Binding to the polymerase beta nucleotidyltransferase domain-containing protein of Sulfobacillus

Target sequence: MPMVTEELINGYVRKIVETVDPDAVILFGSHARNQASSESDIDLLVLYSGRRLREVQRKAYVALAGRTYAVDLIVRDPADLRERLKWPDPFVENILREGKVLYAKPHSPGMTLFRHS

Starting minibinder: MKKVSLKEFLEKAELSKTARMFLESILLRNPDAEVFAEIETVEFNGEEVEHITIYVPLDPGSYDPDDPKKPFISISNKKKRIKKIKELFEELQ

Here is the predicted structure of the unmutated complex.
Amino acid sequence: MPMVTEELINGYVRKIVETVDPDAVILFGSHARNQASSESDIDLLVLYSGRRLREVQRKAYVALAGRTYAVDLIVRDPADLRERLKWPDPFVENILREGKVLYAKPHSPGMTLFRHS
Amino acid sequence: MKKVSLKEFLEKAELSKTARMFLESILLRNPDAEVFAEIETVEFNGEEVEHITIYVPLDPGSYDPDDPKKPFISISNKKKRIKKIKELFEELQ
Repeated sequence: MPMVTEELINGYVRKIVETVDPDAVILFGSHARNQASSESDIDLLVLYSGRRLREVQRKAYVALAGRTYAVDLIVRDPADLRERLKWPDPFVENILREGKVLYAKPHSPGMTLFRHS
Repeated sequence: MKKVSLKEFLEKAELSKTARMFLESILLRNPDAEVFAEIETVEFNGEEVEHITIYVPLDPGSYDPDDPKKPFISISNKKKRIKKIKELFEELQ
């Protein structure tokens, strides 16, 4: 099985962006850590400030139908995510630490969560 | 609506590492959490593909599937994962 490339992942991100117009898309997990195998899921966090996040997630998932590699897709409202960070959350903290921003709108409200020095 | 305790779900379901870590982080803060799944069929190129979304309502009385501010995750639809999830929720009817 061919290795997952950055170009392939960016292609998935473009399809998501065209379909749901999110605030941002962040790669996390083993692919972001450069520790992925050919069997690793591609883990994507989609930040979306609107309503109907379940439908946004469905549309984004369907936009990737026919993909060769498994994708885990999480859609979150950045305001809700910011509220949850008032308490320790190891899952979210790992994403903030290791995540790679692959797409973001200019002046996106969710991107303050991913600024690092 | 079919619900399973999050603890039992984590013990029995076949999950990706990411989905497991997500759900474990919620269990730490809410040991009595419950989960439920929505399984829907969507069409791709004339074939049906199943989409599974796992929800963990932190306030069960306020769940709204059209505006879920509660944690949820779509998991990859590998056959083994889907089969285990269906069996688990069917057992709790």

All structures and binding outcomes here are computed predictions, not measurements.

1. The F22Y, I52V, K70L, S76G variant is predicted to be a stronger binder than the starting design. On the binder's second helix, Tyr22 keeps the old phenylalanine's contact with target Phe91, adds one with Ile74, and hydrogen-bonds to target Arg76 through its new hydroxyl. Gly76, in a binder loop, retains a backbone hydrogen bond to target Asp72, while binder positions 52 and 70 make no lasting contact. The tyrosine is a plausible contributor, though its effect is not isolated. This variant becomes the working design.

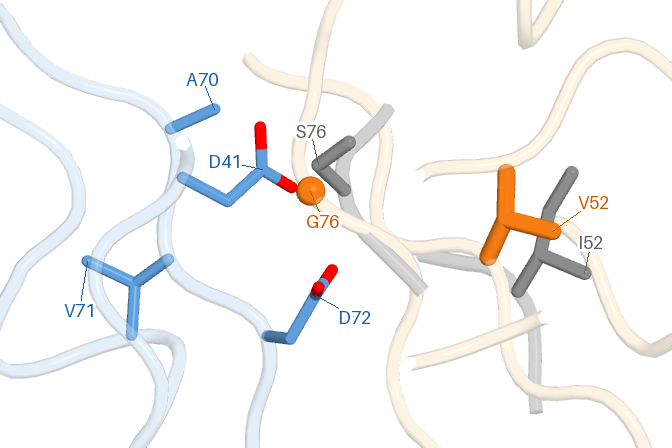
S76G and I52V with target Asp41, Ala70, Val71 and Asp72; old side chains are gray, new ones orange and target residues blue. Only one of the repeated predictions is pictured each time, with dashes for its possible hydrogen bonds; the text counts only contacts that most of the models share.

2. What the R29H, E38D, S74W, K78H variant does to predicted binding is reduce it. Ser74, on the binder's third strand, hydrogen-bonds to target Gln57 and pairs its backbone with Leu73; tryptophan touches more of the target but gives up both bonds. His78 loses the lysine's salt bridge to target Asp41, His29 trades contact with target Trp87 for Asp89, and Asp38 still pairs with target Arg54. The extra bulk apparently cannot repay the lost polar bonds, and the working design stands.

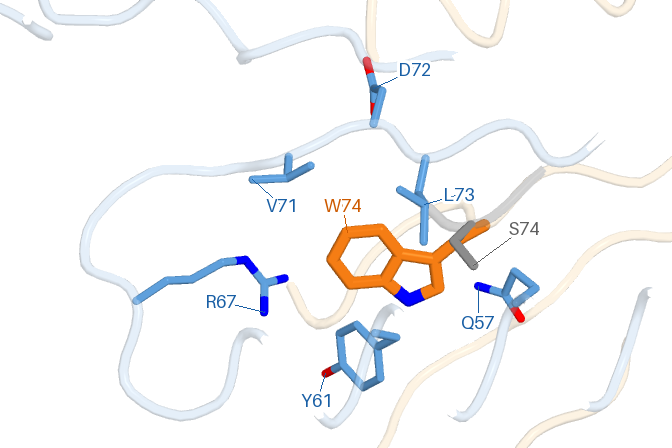
S74W with target Gln57, Tyr61, Val71, Asp72 and Leu73.

3. The predicted affinity class for V49I with S74D is compromised. Binder Asp74 only grazes target Gln57 and Tyr61, and the backbone pairing with Leu73 again disappears. Ile49, on the binder's second strand, loses the valine's contact with target Ala65. A carboxylate is costly to strip of water, which may make it a poor substitute for the snugly placed serine. Neither mutation is kept.

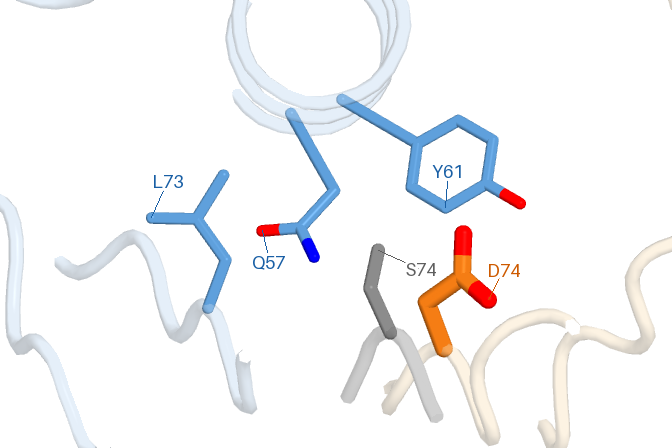
S74D with target Gln57, Tyr61 and Leu73.

4. On this prediction, R29K with K69R would make binding no different. Arg29, on the binder's second helix, lies against target Trp87 and hydrogen-bonds to the backbone of Pro88; lysine does neither and sits near the like charge of target Arg84. In a binder loop, Arg69 gains contact with target Asp80. The changes may cancel or may each matter little, and the working design is unchanged.

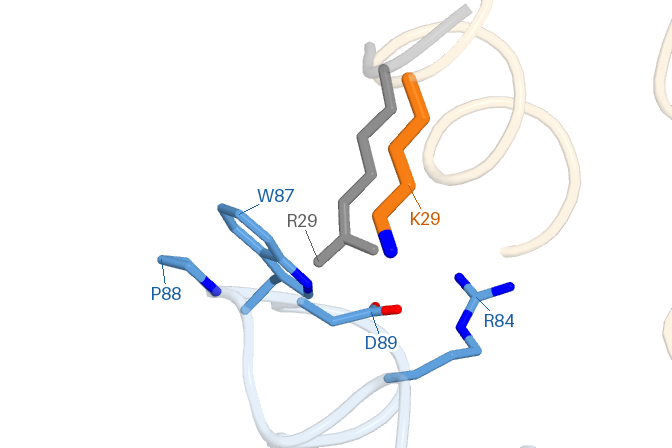
R29K with target Arg84, Trp87, Pro88 and Asp89.

5. If the binder undergoes A19R, F44I, Y55W and G76V, its complex is expected to form about as readily. Binder Arg19 reaches further than alanine, forming a salt bridge with target Asp72 and a hydrogen bond to Tyr61. Val76 rests on that tyrosine but loses the glycine's backbone bond to Asp72. Ile44 shifts from target Ala65 and Gly66 to Val62 and Ala65, and Trp55 remains against target Arg54. Gains and losses seem to balance, and none of the mutations is retained.

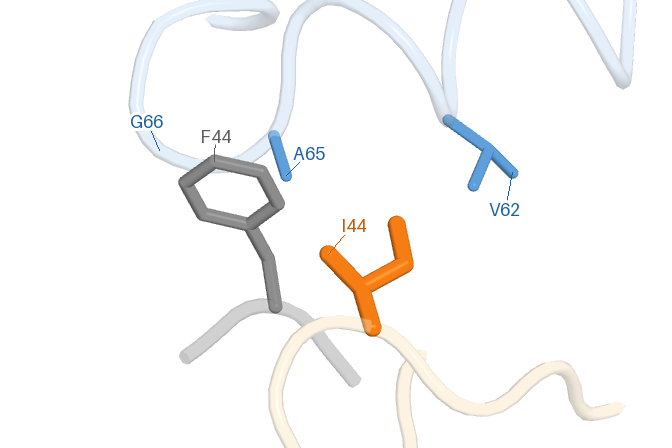
F44I with target Val62, Ala65 and Gly66.

6. The V42I, F72M variant is predicted to bind more strongly than the working design. Met72, on the binder's third strand, meets the same target residues as the phenylalanine: Leu53, Arg54 and Gln57. Ile42, on the first strand, likewise keeps target Val62. Binder Leu70 gains a backbone hydrogen bond to target Arg76, while binder Tyr22 loses its bond to that arginine. A flexible methionine may fit the helix surface better than a rigid ring, but the contacts do not settle the cause. Both mutations enter the working design.

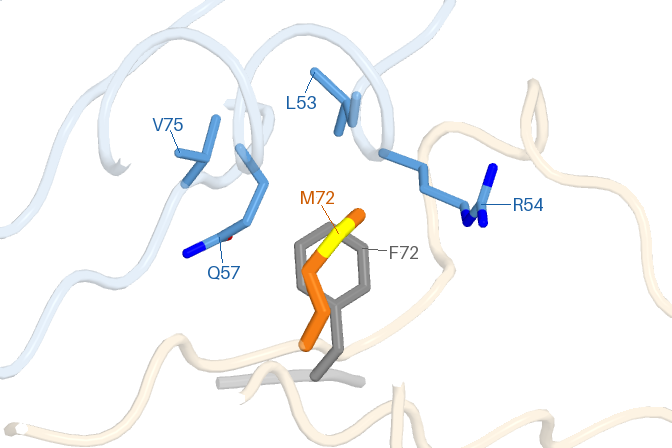
F72M with target Leu53, Arg54, Gln57 and Val75.

7. The modelled effect of F44M with M72W is to reduce binding. Binder Trp72 still touches target Arg54 and makes a backbone hydrogen bond to Gln57, but no longer packs against Leu53 or Gln57. Binder Tyr55 also loses its hold on Arg54, and Met44 moves from target Gly66 toward Val62, keeping Ala65. The indole may be too large for a site that accepts methionine or phenylalanine. The pair is dropped.

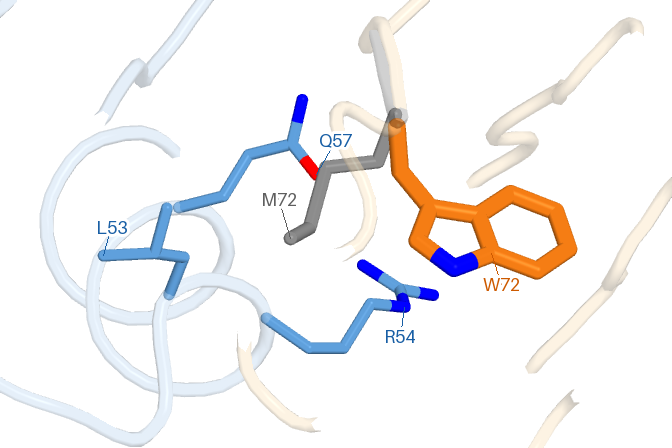
M72W with target Leu53, Arg54 and Gln57.

8. For V52Q with G76M, the computed affinity class is compromised. Binder Gly76 makes backbone hydrogen bonds to target Val71 and Asp72. Methionine keeps the first and spreads over target Tyr61, Leu64 and Arg67, but the Asp72 bond goes, as does the bond from binder Ser74 to target Gln57. Binder Gln52 makes no lasting contact. A long side chain at 76 may pry at the neighbouring strand, and the working design stays as it is.

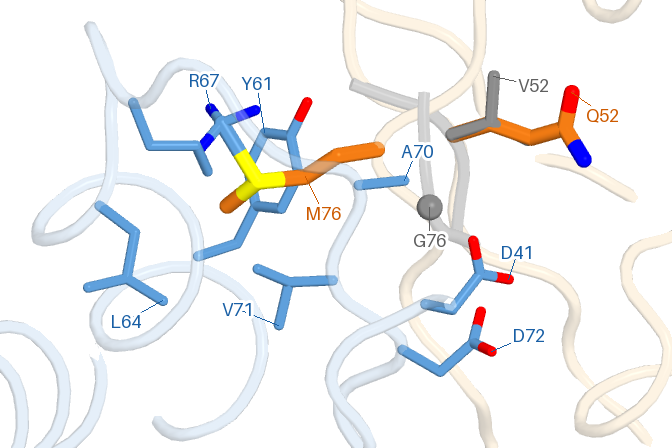
G76M and V52Q with target Tyr61, Leu64, Arg67, Val71 and Asp72.

9. By prediction, A19Q with Y63E would make binding weaker. Gln19, on the binder's second helix, adds a hydrogen bond to target Asp72, which alanine only brushed. In a binder loop, however, Glu63 loses the tyrosine's hydrogen bond to target Arg54 and forms no salt bridge in its place. An opposite charge helps little unless it is held near its partner. The variant is set aside.

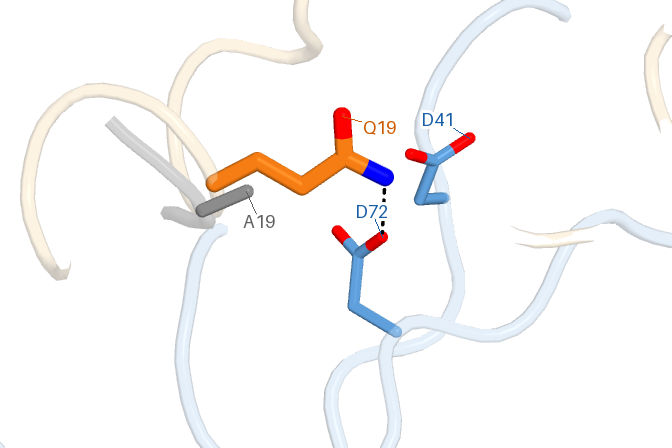
A19Q with target Asp41 and Asp72.

10. With V4I, M21A, F44E and H51Q, the complex is predicted to form as readily as before. Glu44, on the binder's first strand, keeps contact with target Ala65 and Gly66, and adds a hydrogen bond to the Gly66 backbone and a salt bridge to Arg67. Binder Gln51 keeps target Tyr61 but loses Arg58, Ala21 still touches target Phe91, and Ile4 stays out of contact. Position 44 thus appears to accept a polar group that finds partners. Nothing is carried forward.

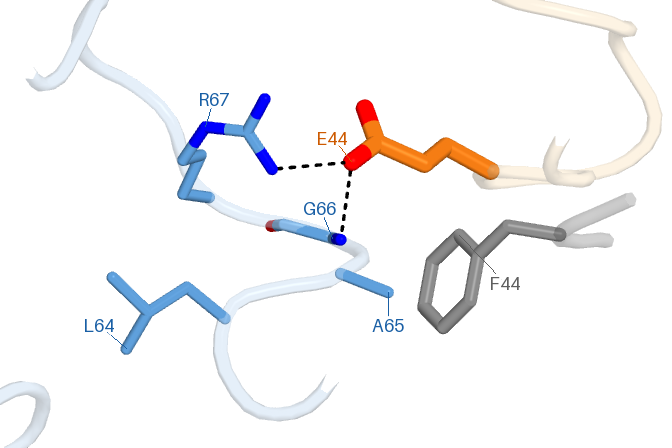
F44E with target Ala65, Gly66 and Arg67.

11. The A19E, F44M variant is modelled as a weaker binder than the working design. Binder Glu19 presses a negative charge against target Asp72, and binder Gly76 loses its backbone bonds to Val71 and Asp72. Met44 keeps only target Ala65. Repulsion is a reasonable suspect, although F44M also appears in variant 7 and may share the cost. The working design is retained.

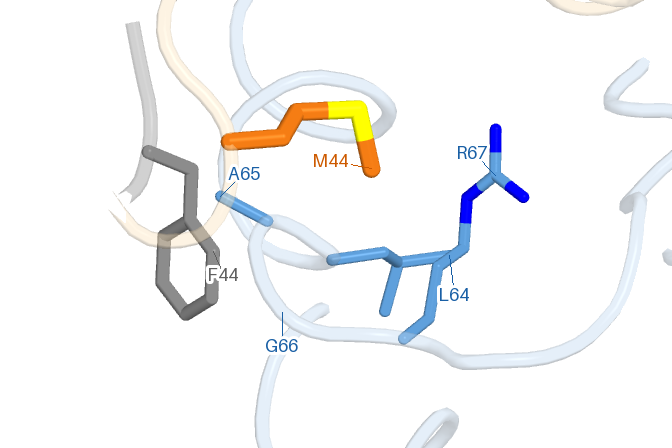
F44M with target Leu64, Ala65, Gly66 and Arg67.

12. What S16Y with F44W does to computed binding is reduce it sharply. The binder shifts on the target. Tyr16, in a binder loop, keeps the serine's hydrogen bond to target Asp72 but loses contact with Asp41, while Trp44 lies against target Tyr61, Ala65 and Arg67. Binder Ser74 no longer bonds to target Gln57. The enlarged side chains probably cannot both fit the original arrangement, and neither is adopted.

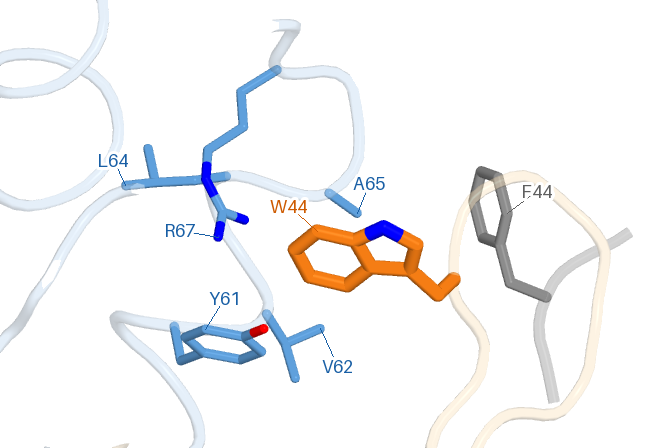
F44W, with the old binder laid onto the new pose, beside target Tyr61, Ala65 and Arg67.

13. The affinity class expected for G76F with N77D is compromised. Binder Phe76 covers target Tyr61, Arg67 and Val71 and keeps the backbone bond to Val71, but, like methionine, loses the one to Asp72. Its loop neighbour Asp77 merely skims target Arg67. Added hydrophobic contact again seems a poor exchange for the close backbone approach that glycine allows. The working design does not change.

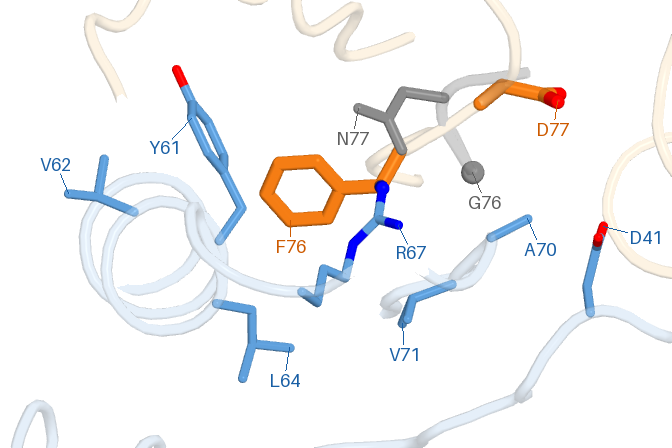
G76F and N77D with target Tyr61, Arg67, Ala70 and Val71.

14. On this prediction, Y22F, Y55W, D66E and S74V together would make binding much weaker. Binder Val74 has no lasting contact, forfeiting the serine's bonds to target Gln57 and Leu73 and its contact with Tyr61. Trp55 stays on target Arg54 without the tyrosine's hydrogen bond, Phe22 keeps target Ile74 and Phe91, and Glu66 remains peripheral. Since Y55W is tolerated in variant 5, and every replacement of Ser74 accompanies a predicted loss, valine is the leading suspect. The variant is discarded.

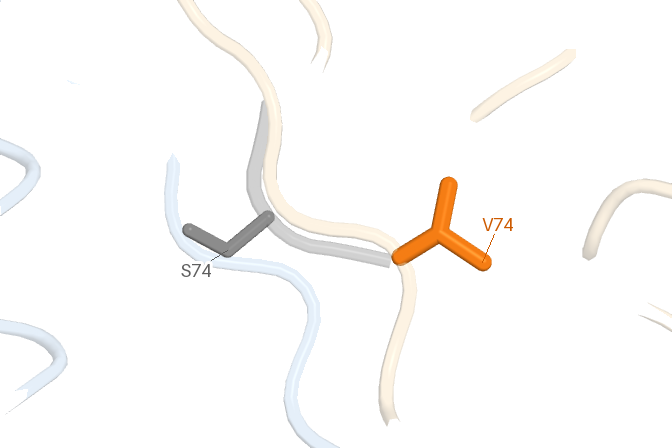
S74V, with the old binder laid onto the new pose and no target residue near enough to draw.

15. If the binder undergoes R29F and I75K, its complex is expected to form far less readily. Binder Phe29 lies on target Trp87, as arginine did. Lys75, on the binder's third strand, forms salt bridges with target Asp41 and Asp72, but the isoleucine's backbone bond to target Tyr61 is lost, along with the bond from binder Gly76 to Asp72. The lysine may reach its partners at the expense of the strand's placement. Neither mutation is kept.

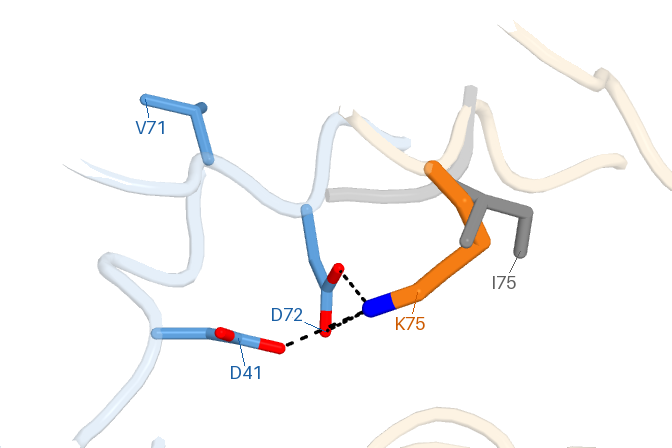
I75K with target Asp41, Val71 and Asp72.

16. The L70N, E91K variant is no different from the working design in predicted binding. Asn70, in a binder loop, loses the backbone hydrogen bond to target Arg76, while binder Tyr22 regains its bond to that residue. Position 91, on the binder's third helix, has no steady contact with either charge. The Leu70 bond therefore looks dispensable. The working design stands.

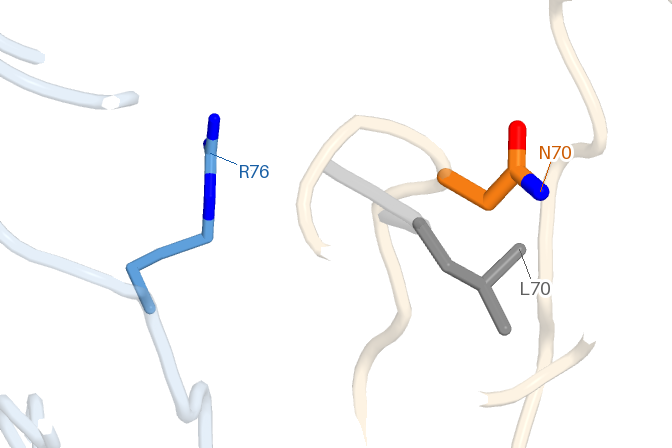
L70N with target Arg76.

17. What H51F with D66Y does to modelled binding is reduce it. Phe51, on the binder's second strand, keeps the histidine's contacts with target Arg58 and Tyr61 and adds Val62. Tyr66 scarcely reaches target Arg54, and its neighbour, binder Pro65, loses contact with that arginine. Removing an acidic residue near target Arg51 and Arg52 could be costly, but the contacts offer no clear explanation. Both mutations are dropped.

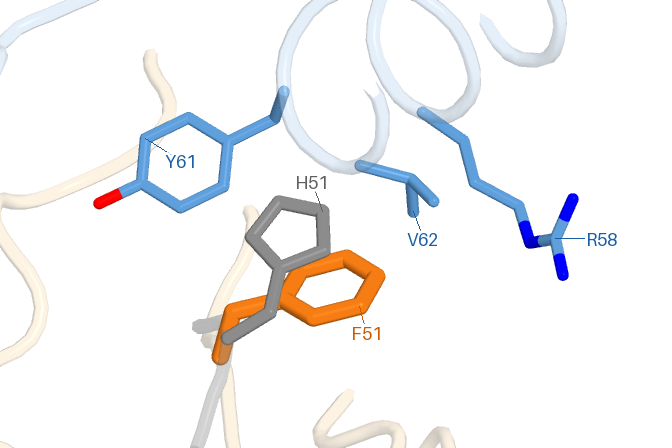
H51F with target Arg58, Tyr61 and Val62.

18. The predicted affinity class for R29W, E40Q, T53Q and G76K is severely compromised. Binder Lys76 lies against target Tyr61 and Arg67, with a backbone bond to the tyrosine, but loses those to Val71 and Asp72. Gln40 replaces the glutamate's salt bridge to target Arg58 with a hydrogen bond. Trp29 moves from target Trp87 to Arg84, and Gln53 makes only glancing contacts. Lost backbone pairing and lost charge pairing may compound each other. The working design is kept.

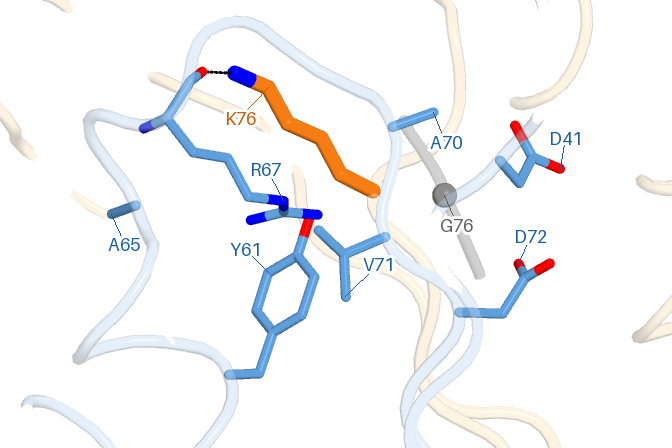
G76K with target Tyr61, Arg67, Val71 and Asp72.

19. On this prediction, T18S with K69Y would make binding stronger. Ser18, on the binder's second helix, keeps the threonine's hydrogen bond to target Asp43 and its contact with Phe28, but no longer touches Phe91. Nearby, binder Met21 gains contact with target Asn94. Tyr69 has no steady contact and loses the lysine's backbone bond to target Arg76. Removing a methyl group may let the helix settle, or removing a positive charge may suit an arginine-rich surface; the contacts do not decide. Both mutations are carried forward.

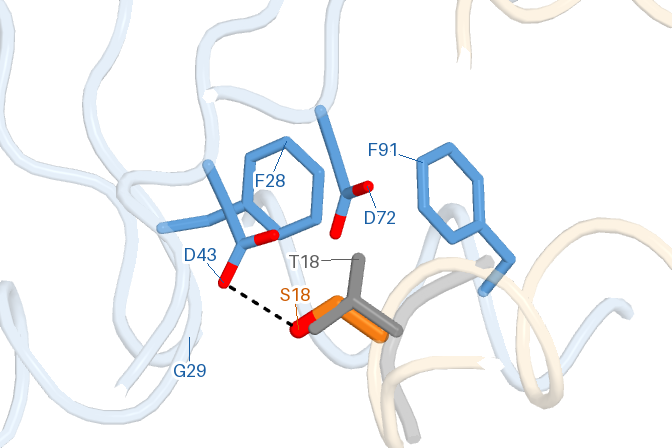
T18S with target Phe28, Gly29, Asp43, Asp72 and Phe91.

The best design overall is variant 19, which combines F22Y, I52V, K70L, S76G, V42I, F72M, T18S and K69Y. It is predicted to bind far better than the starting design, and its interface is modelled with confidence.

Final sequence: MKKVSLKEFLEKAELSKSARMYLESILLRNPDAEVFAEIETIEFNGEEVEHVTIYVPLDPGSYDPDDPYLPMISIGNKKKRIKKIKELFEELQ

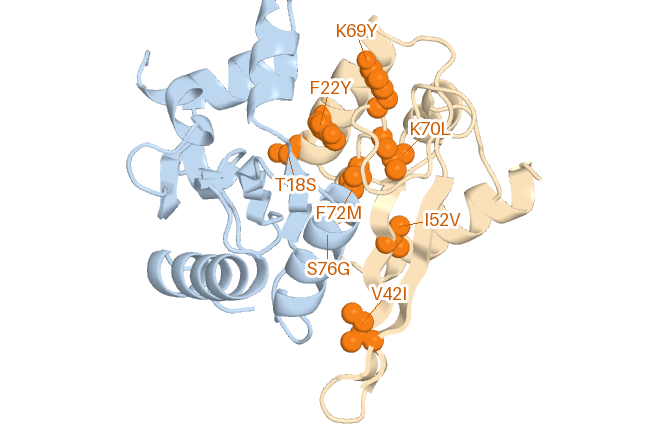
The whole final complex, with the target pale blue, the binder pale orange and side chains that differ from the start as orange spheres.

For this target, the predictions favor a binder strand and loop laid backbone to backbone along target Val71 to Leu73. Binder position 74 is best a serine, small and able to bond to target Gln57, and position 76 a glycine. Tryptophan, aspartate and valine at 74 all accompany predicted losses, as do methionine, phenylalanine and lysine at 76, although valine at 76 is tolerated in one combination. Because mutations always come in groups, each of these preferences is an inference.

Along the target helix, the predictions favor moderately sized hydrophobic residues: binder Met72 against Leu53, Arg54 and Gln57, and Ile42 and Phe44 near Ala65, with isoleucine or glutamate apparently acceptable at 44. Binder His51 rests on target Tyr61. On the binder's helix, Met21 and Tyr22 cover target Phe91, and Arg29 lies on Trp87. Small hydroxyl residues at binder 16 and 18 bond to target Asp72 and Asp43. Charges are matched locally, with binder Glu38 and Glu40 facing target Arg54 and Arg58, and binder Lys78 and Arg81 facing target Asp41.

The predictions argue against tryptophan at binder 44 or 72, aromatic rings at 29, and an acid at 19 beside target Asp72. Above all, they disfavor new packing or salt bridges that come at the cost of the backbone pairing.